Reading an antibody interface on Tetrasphaera arsenate reductase

The surface this antibody Fv covers on Tetrasphaera arsenate reductase centres on a helix that mixes charged, polar and small hydrophobic side chains, bordered by loops and strands. Every structure and binding outcome here is computed, not measured.

Target sequence: MSETTILHNPRCSTSRAALEKADALGSDVAIRDYLKEPLTEQELRHLVAILQDPVEDLVRRDPHFLELGLDVEHVDDAESVIATLLAHPKLLQRPILIRDGVAIIGRPKERVAAFLKGDVHAE

Starting design: VH: QVQLVQSGAEVKKPGASVKVSCKGSGYTFTDYFMHWVRQAPGQRLEWIGEINPRNLYIYYNQKFKGRVTLTVDISASTAYMELSSLRSEDTAVYYCARAVIPGDYPRDMGVWGQGTLVTVSS VL: DVVMTQSPLSLPVTPGEPASISCRSSQSLKKIFGLKLFNWYLQKPGQSPQLLIYGISNRASGVPDRFSGSGSGTDFTLKISRVEAEDVGVYYCMQGFYDPPTFGQGTKVEIK

Backbone model:
């Protein structure tokens, strides 16, 4: 049974819900607190390569994004997303679930349970 | 039976372009990364780039960036590699290769095409 | 680019005897999200490469159990417990951890 990596922010309720679901299902998980241990360029490139969702969805368009003066239209491809998240780890969308070379954004919460049960195309 | 079938050998002059096709069969095309690798005569294997047909993620070896284009036609289950501004040093066998496991990042290349010889000579 | 250095480059073998191929990377290789991006390939004469070992030690489908892989950090080894005539060809190690992925120069295994 393969281990799932969860890219986690303890201050995010959706991210905590993913851990609670993994615990309830007895899933084998490795937790990465990506604010304490930011993703490297190699890790971000790997994530972008295997993500099932549009790459631009990895970057949160929240008040922090706006305060940085970032342009939505210029954070829409793999290289710009990687560069943005290297510079600004707080903008990473979360939770991210990774297993067997597949990654999803754990939103909405129903996707998390399906992914943990082995459905790589969870909706 | 999983197969990758490539287009035939090509002879090109310096400065031309070549587009090699790679048709996959026996599997769900969008589930697996496709790679391109070349081998010049008597040389080691050299990775060119990768494409994920599901999300259209593409990454090129920087050595080839600006000269190589990877594309897919999902409805035809076919990947393409186009190399422009050809030089004699580009003479090689070009392979497409598919990942072993669905969604695996591209570097576990378990299914290979038969290779396409591209000869660049004046 | 990460340089992968194989030893030996030429390996004449007697059928039935063990063989060992070393591969050393110029940088330490690490897991990415639980993935070990180090492989061994065999290119038999006149054929396309075929995957032998992925994730350092996992045999690809259809690969006999006489093939085994091991290693960590910068040092990796492919072992053939009992070489057979069908094992002739060029063996390549490959790292996929650093961009771009890179292959070793190859080890030609041939029957004495």
């Amino acid at each position: 049974m393969s281990e799932t990596t969860i890219l986690h922010n303890p201050r995010c309720s959706t991210s905590r819900a993913a851990l609670e679901k993994a615990d309830a299902l007895g899933s084998d998980v490795a937790i990465r607190d990506y604010l304490k241990e930011p993703l490297t360029e190699q890790e971000l490139r790997h994530l972008v390569a295997i993500l099932q969702d549009p790459v631009e969805d990895l970057v949160r368009r929240d008040p922090h994004f706006l305060e940085l003066g970032l342009d939505v239209e210029h954070v829409d491809d793999a290289e710009s997303v990687i560069a943005t998240l290297l510079a600004h780890p707080k903008l990473l969308q979360r939770p991210i679930l990774i297993r067997d070379g597949v990654a999803i954004i754990g939103r909405p919460k129903e996707r998390v349970a399906a992914f943990l049960k082995g459905d790589v195309h969870a909706e | 039976q999983v197969q990758l079938v490539q287009s035939g050998a090509e002879v090109k002059k310096p400065g031309a372009s070549v587009k090699v096709s790679c048709k996959g069969s026996g599997y769900t095309f969008t589930d697996y990364f496709m790679h391109w690798v070349r081998q010049a005569p008597g040389q080691r294997l050299e990775w060119i780039g990768e494409i994920n047909p599901r999300n259209l993620y593409i990454y090129y070896n920087q050595k080839f960036k600006g000269r190589v284009t990877l594309t897919v036609d999902i409805s035809a289950s076919t990947a393409y590699m186009e190399l422009s501004s050809l030089r004699s040093e580009d003479t090689a066998v070009y392979y497409c290769a598919r990942a072993v496991i669905p969604g695996d990042y591209p570097r576990d290349m378990g299914v290979w095409g038969q290779g396409t010889l591209v000869t660049v000579s004046s | 680019d990460v340089v992968m250095t194989q030893s030996p480059l030429s390996l004449p073998v007697t059928p039935g005897e063990p063989a060992s191929i070393s591969c050393r990377s110029s940088q330490s290789l690490k897991k990415i999200f639980g993935l070990k991006l180090f492989n061994w390939y065999l290119q038999k004469p006149g054929q396309s490469p075929q995957l032998l070992i992925y994730g350092i030690s996992n045999r690809a489908s259809g690969v006999p159990d006489r093939f085994s892989g091991s290693g960590s950090g910068t040092d990796f080894t492919l072992k053939i417990s009992r070489v057979e005539a069908e094992d002739v060809g060029v063996y390549y190690c490959m790292q996929g951890f650093y961009d771009p992925p890179t292959f070793g120069q190859g080890t030609k295994v041939e029957i004495k």

Numbering is sequential along each chain. Binder residues are marked VH or VL, and unmarked residues belong to the target. Each design is built on, and compared with, the best so far, called the reference. The first reference is the starting design, which cannot be placed reliably on the target.

We begin with VH Asn55Trp, which swaps a small amide in CDR-H2, its contacts unknown, for a bulky indole. With this change applied, predicted binding is reduced. The placement remains uncertain, so no contact explains the result, and the asparagine stays.

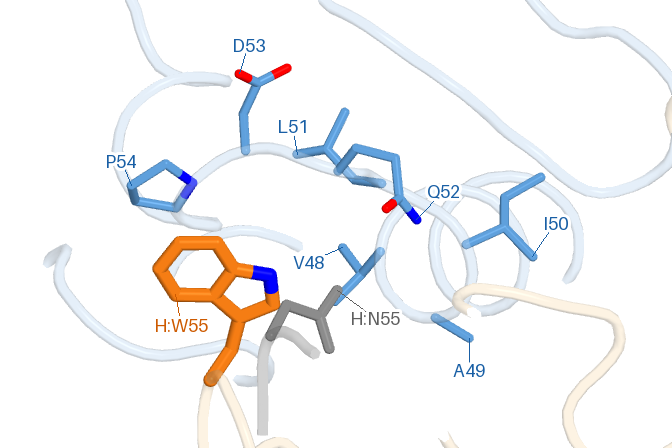
VH Asn55Trp near target Ala49, Leu51 and Gln52, with the old side chain gray, the new one orange and target residues blue. In every panel, a dashed line is a polar contact in that particular model; a bond that most other predictions lack is treated as absent in the text.

VH Tyr59Ile replaces a CDR-H2 ring, also without known partners, with a branched aliphatic group. Modelled binding after the change is weaker. Losing the flat ring or its hydroxyl may matter, but there is no dependable structure to check. The reference stands.

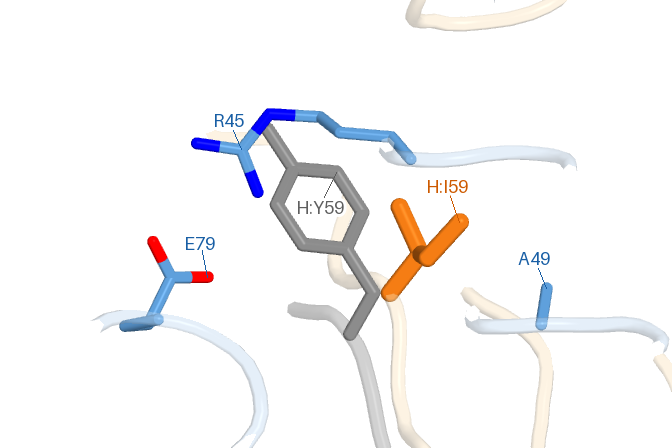
VH Tyr59Ile with target Arg45, Ala49 and Glu79.

VH Tyr57Arg puts a flexible positive charge in place of another aromatic in that loop. Owing to this change, the complex is predicted to weaken. Neither version settles on the target, so the cause is open, and the tyrosine is kept.

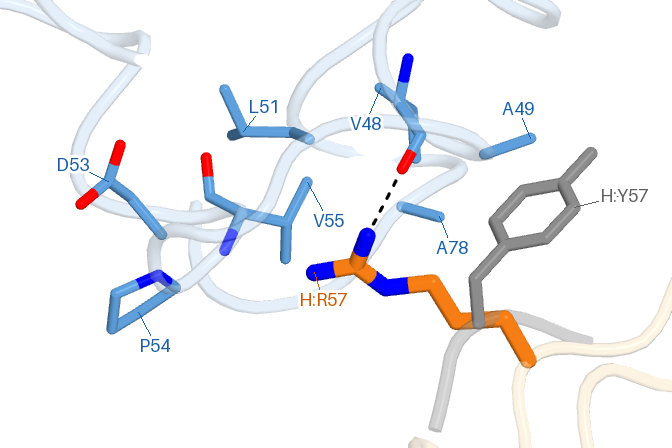
VH Tyr57Arg with target Val48, Ala49, Asp53 and Ala78.

VH Asn55Val/VL Phe33Asn removes an amide from CDR-H2 and trades a CDR-L1 ring for one, again with no contacts to go on. The pair probably impairs binding, according to the prediction, and is dropped. The placement is still unresolved, and neither change can be blamed alone.

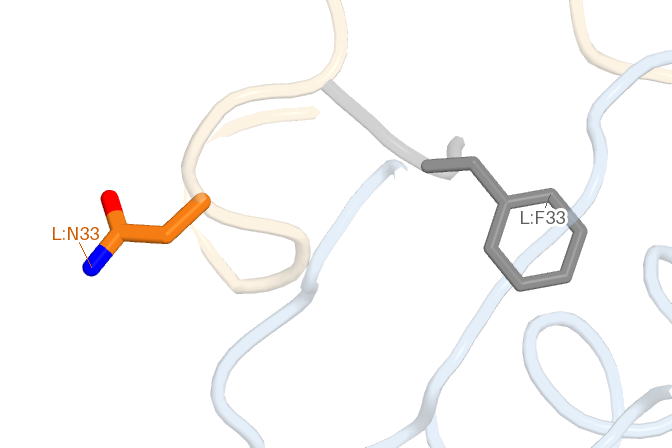
VL Phe33Asn, with the old binder laid onto the new pose and no target residue close enough to draw.

VL Lys31Glu reverses the charge of a CDR-L1 residue whose surroundings are unknown. It seems to help predicted binding, and this design becomes the reference. The binder now has a definite placement, yet the glutamate makes no consistent contact with the target. An effect on loop shape or overall charge is possible, but the contacts do not explain the gain.

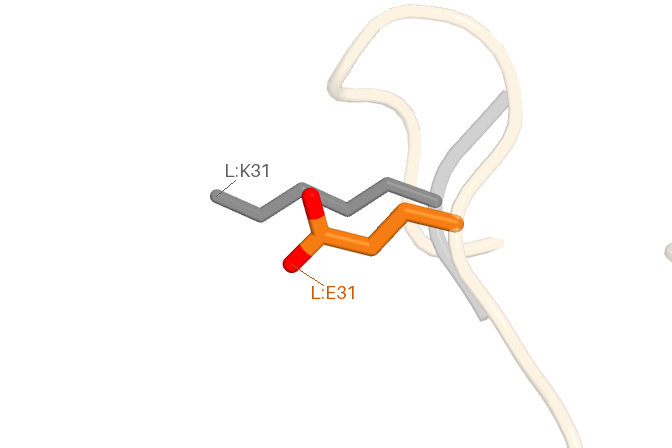
VL Lys31Glu, with no target residue near enough to draw.

VL Phe33Tyr adds a hydroxyl to a ring nestled against Leu39, Glu43, His46 and Ile98. With it applied, computed binding falls sharply, and the phenylalanine stays. The binder loses its reliable placement. This partly hydrophobic pocket plausibly offers the hydroxyl neither room nor a hydrogen-bond partner.

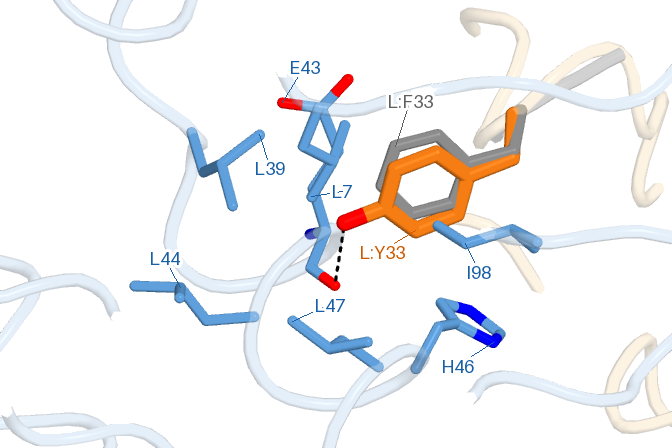
VL Phe33Tyr among target Leu7, Leu39, Glu43, His46 and Ile98.

VH Tyr57Glu/VL Ile32Glu alters a tyrosine resting on Val48, Ala49 and Ala78, and an isoleucine lying against Gln42, Glu43 and His46. Predicted binding afterwards is much weaker, so neither change is kept. No clear arrangement survives. Carboxylates are costly to bury, and one at VL 32 could repel Glu43, though the two effects cannot be separated.

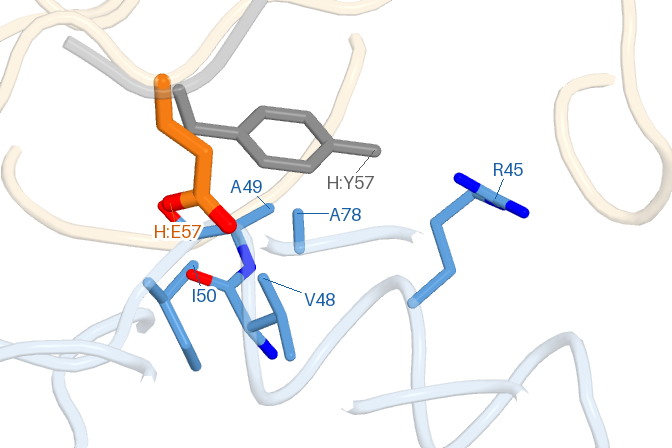
VH Tyr57Glu, laid onto the earlier design's pose, near target Val48, Ala49 and Ala78.

VH Tyr105Glu/VL Phe33Ile changes a CDR-H3 tyrosine with no lasting target contact, along with the ring in the Leu39 and Ile98 pocket. Owing to the pair, the modelled complex weakens greatly, and the reference stands. The placement becomes uncertain. Isoleucine may fill the pocket poorly despite being hydrophobic, but the new glutamate could also be responsible.

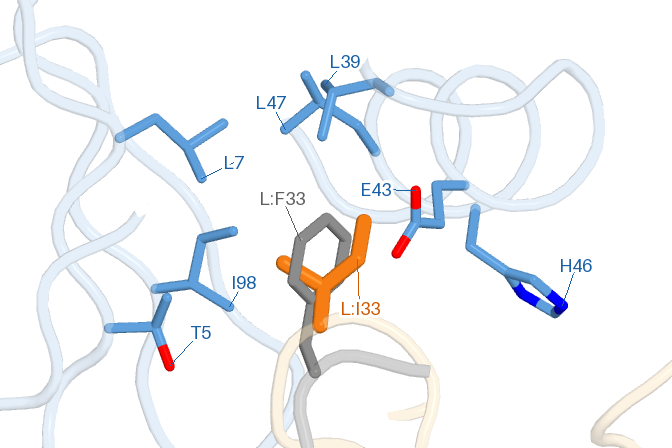
VL Phe33Ile among target Leu7, Leu39, His46 and Ile98.

VH Gly103Arg adds a long side chain where the CDR-H3 backbone hydrogen-bonds to the backbone of Gly101. It probably makes little difference to predicted binding and is not carried forward. The arginine leans on Val102 while the hydrogen bond disappears, perhaps an even trade.

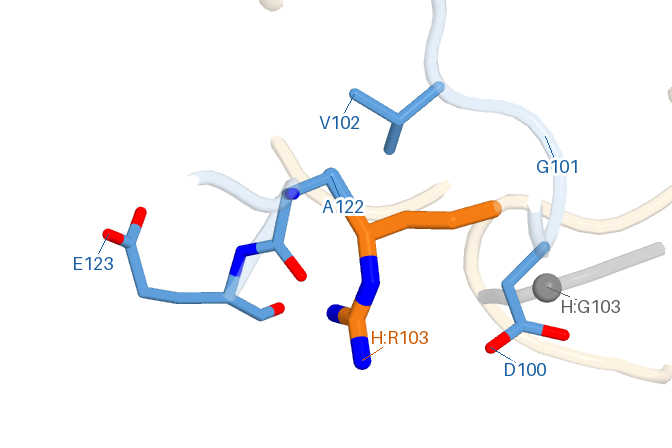
VH Gly103Arg with target Asp100, Gly101 and Val102.

VL Leu35Lys puts a charge in place of a CDR-L1 leucine that only grazes His46. It seems to help computed binding greatly, giving a new reference. The lysine has no regular partner on the target. Elsewhere, VH Arg54 now meets Gln52 and the VL Phe33 backbone hydrogen-bonds to Glu43, while VH Tyr57 leaves Ala78. The benefit may therefore be indirect, through a shift in how the loops sit.

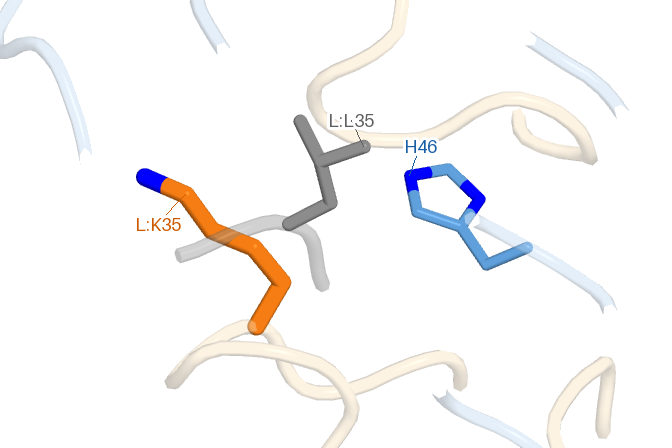
VL Leu35Lys beside target His46.

VH Tyr57Phe/VH Gly103Tyr removes the hydroxyl from the ring on Val48 and Ala49, and enlarges a glycine that now just brushes His46, Asp100 and Gly101. With both applied, binding is expected to be reduced, and the reference stays. The phenylalanine keeps the same partners, and the new tyrosine only skims Asp100 and Gly101. Such similar contacts leave the loss unexplained.

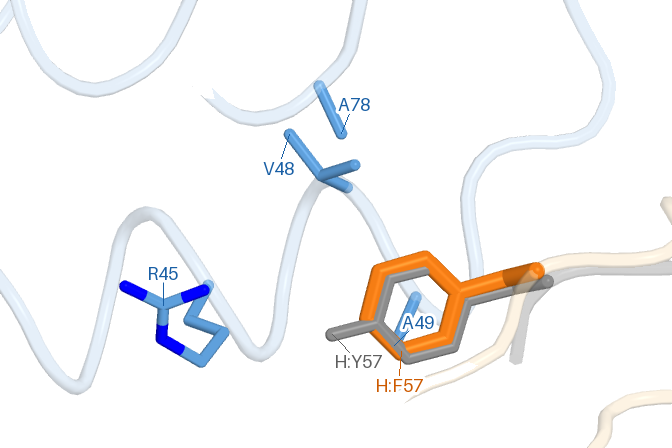
VH Tyr57Phe with target Arg45, Val48, Ala49 and Ala78.

VH Asn52Ser/VL Phe97Tyr shortens a CDR-H2 residue that hydrogen-bonds to the Ala49 backbone, and adds a hydroxyl to a CDR-L3 ring lying on Gln42. Modelled binding after these changes is lower, so both are dropped. The new tyrosine still meets Gln42, but the serine has no stable contact, and VH Arg54 loses its packing on Gln52. The missing hydrogen bond is a likely contributor, although no design isolates it.

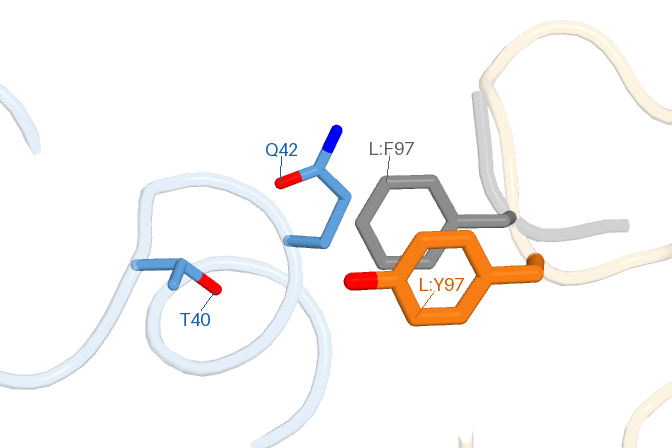
VL Phe97Tyr with target Thr40 and Gln42.

VH Tyr105Met/VL Tyr98His replaces two tyrosines, the first without a consistent contact and the second, in CDR-L3, lightly touching Gln42. Owing to the pair, the predicted complex strengthens, and this design becomes the reference. The methionine settles against His46, while the new histidine only brushes Gln42. A flexible thioether may fit against the target's imidazole more readily than tyrosine does, but the credit belongs to the pair.

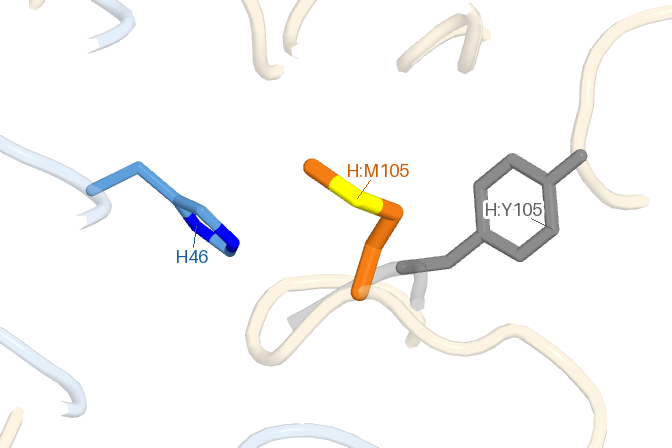
VH Tyr105Met beside target His46.

VL Phe33Glu puts an acid in place of the ring that now contacts Leu7, Leu39, Glu43, His46 and Ile98, at a position whose backbone bonds to Glu43. The prediction is that it severely impairs binding, and the reference is kept. The binder can no longer be placed with confidence. A negative charge presumably suits neither the hydrophobic pocket nor neighbouring Glu43.

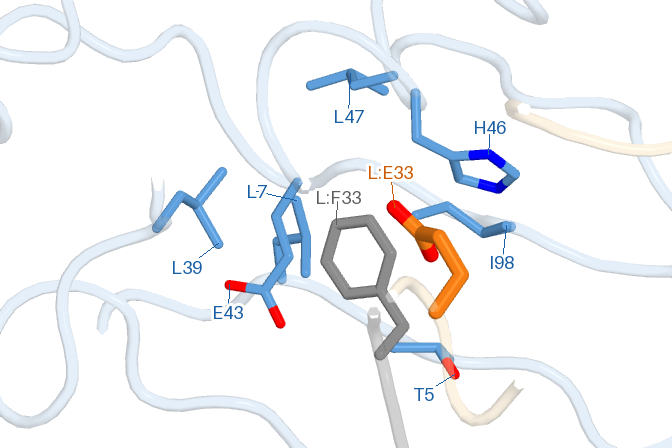
VL Phe33Glu, laid onto the earlier design's pose, among target Leu7, Leu39, Glu43, His46 and Ile98.

The best design overall carries VH Tyr105Met/VL Lys31Glu/VL Leu35Lys/VL Tyr98His. It ranks far above the start in predicted binding, and its interface is modelled with confidence.

Final design: VH: QVQLVQSGAEVKKPGASVKVSCKGSGYTFTDYFMHWVRQAPGQRLEWIGEINPRNLYIYYNQKFKGRVTLTVDISASTAYMELSSLRSEDTAVYYCARAVIPGDMPRDMGVWGQGTLVTVSS VL: DVVMTQSPLSLPVTPGEPASISCRSSQSLKEIFGKKLFNWYLQKPGQSPQLLIYGISNRASGVPDRFSGSGSGTDFTLKISRVEAEDVGVYYCMQGFHDPPTFGQGTKVEIK

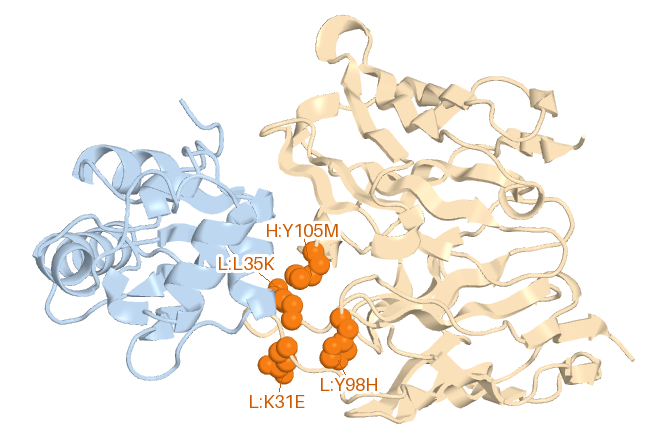
The whole final complex, with the target pale blue, the binder pale orange and side chains that differ from the start as orange spheres.

On this target, the predictions favor a phenyl ring at VL 33, in the pocket formed by Leu7, Leu39, Glu43, His46 and Ile98. They also favor nonpolar packing around His46, supplied by VL Ile32, VH Met105 and VH Pro106. Farther along the helix, VH Phe33 and VH Tyr57 together cover Val48, Ala49 and Ile50, while the amides of VH Asn52 and VH Asn55 hydrogen-bond to the target backbone. Arg45 takes packing from VH Tyr59 and a salt bridge from VL Asp99, VL Phe97 covers Gln42, and VH Arg54 reaches Gln52 and His121.

Outside the direct contacts, the predictions prefer glutamate at VL 31 and lysine at VL 35. They argue against replacing VL Phe33, even with tyrosine, against a bulky ring at VH 55, and against giving up the aromatics at VH 57 and VH 59. With less certainty, because the changes came in pairs, they also advise against an acid at VL 32 or a shorter side chain at VH 52.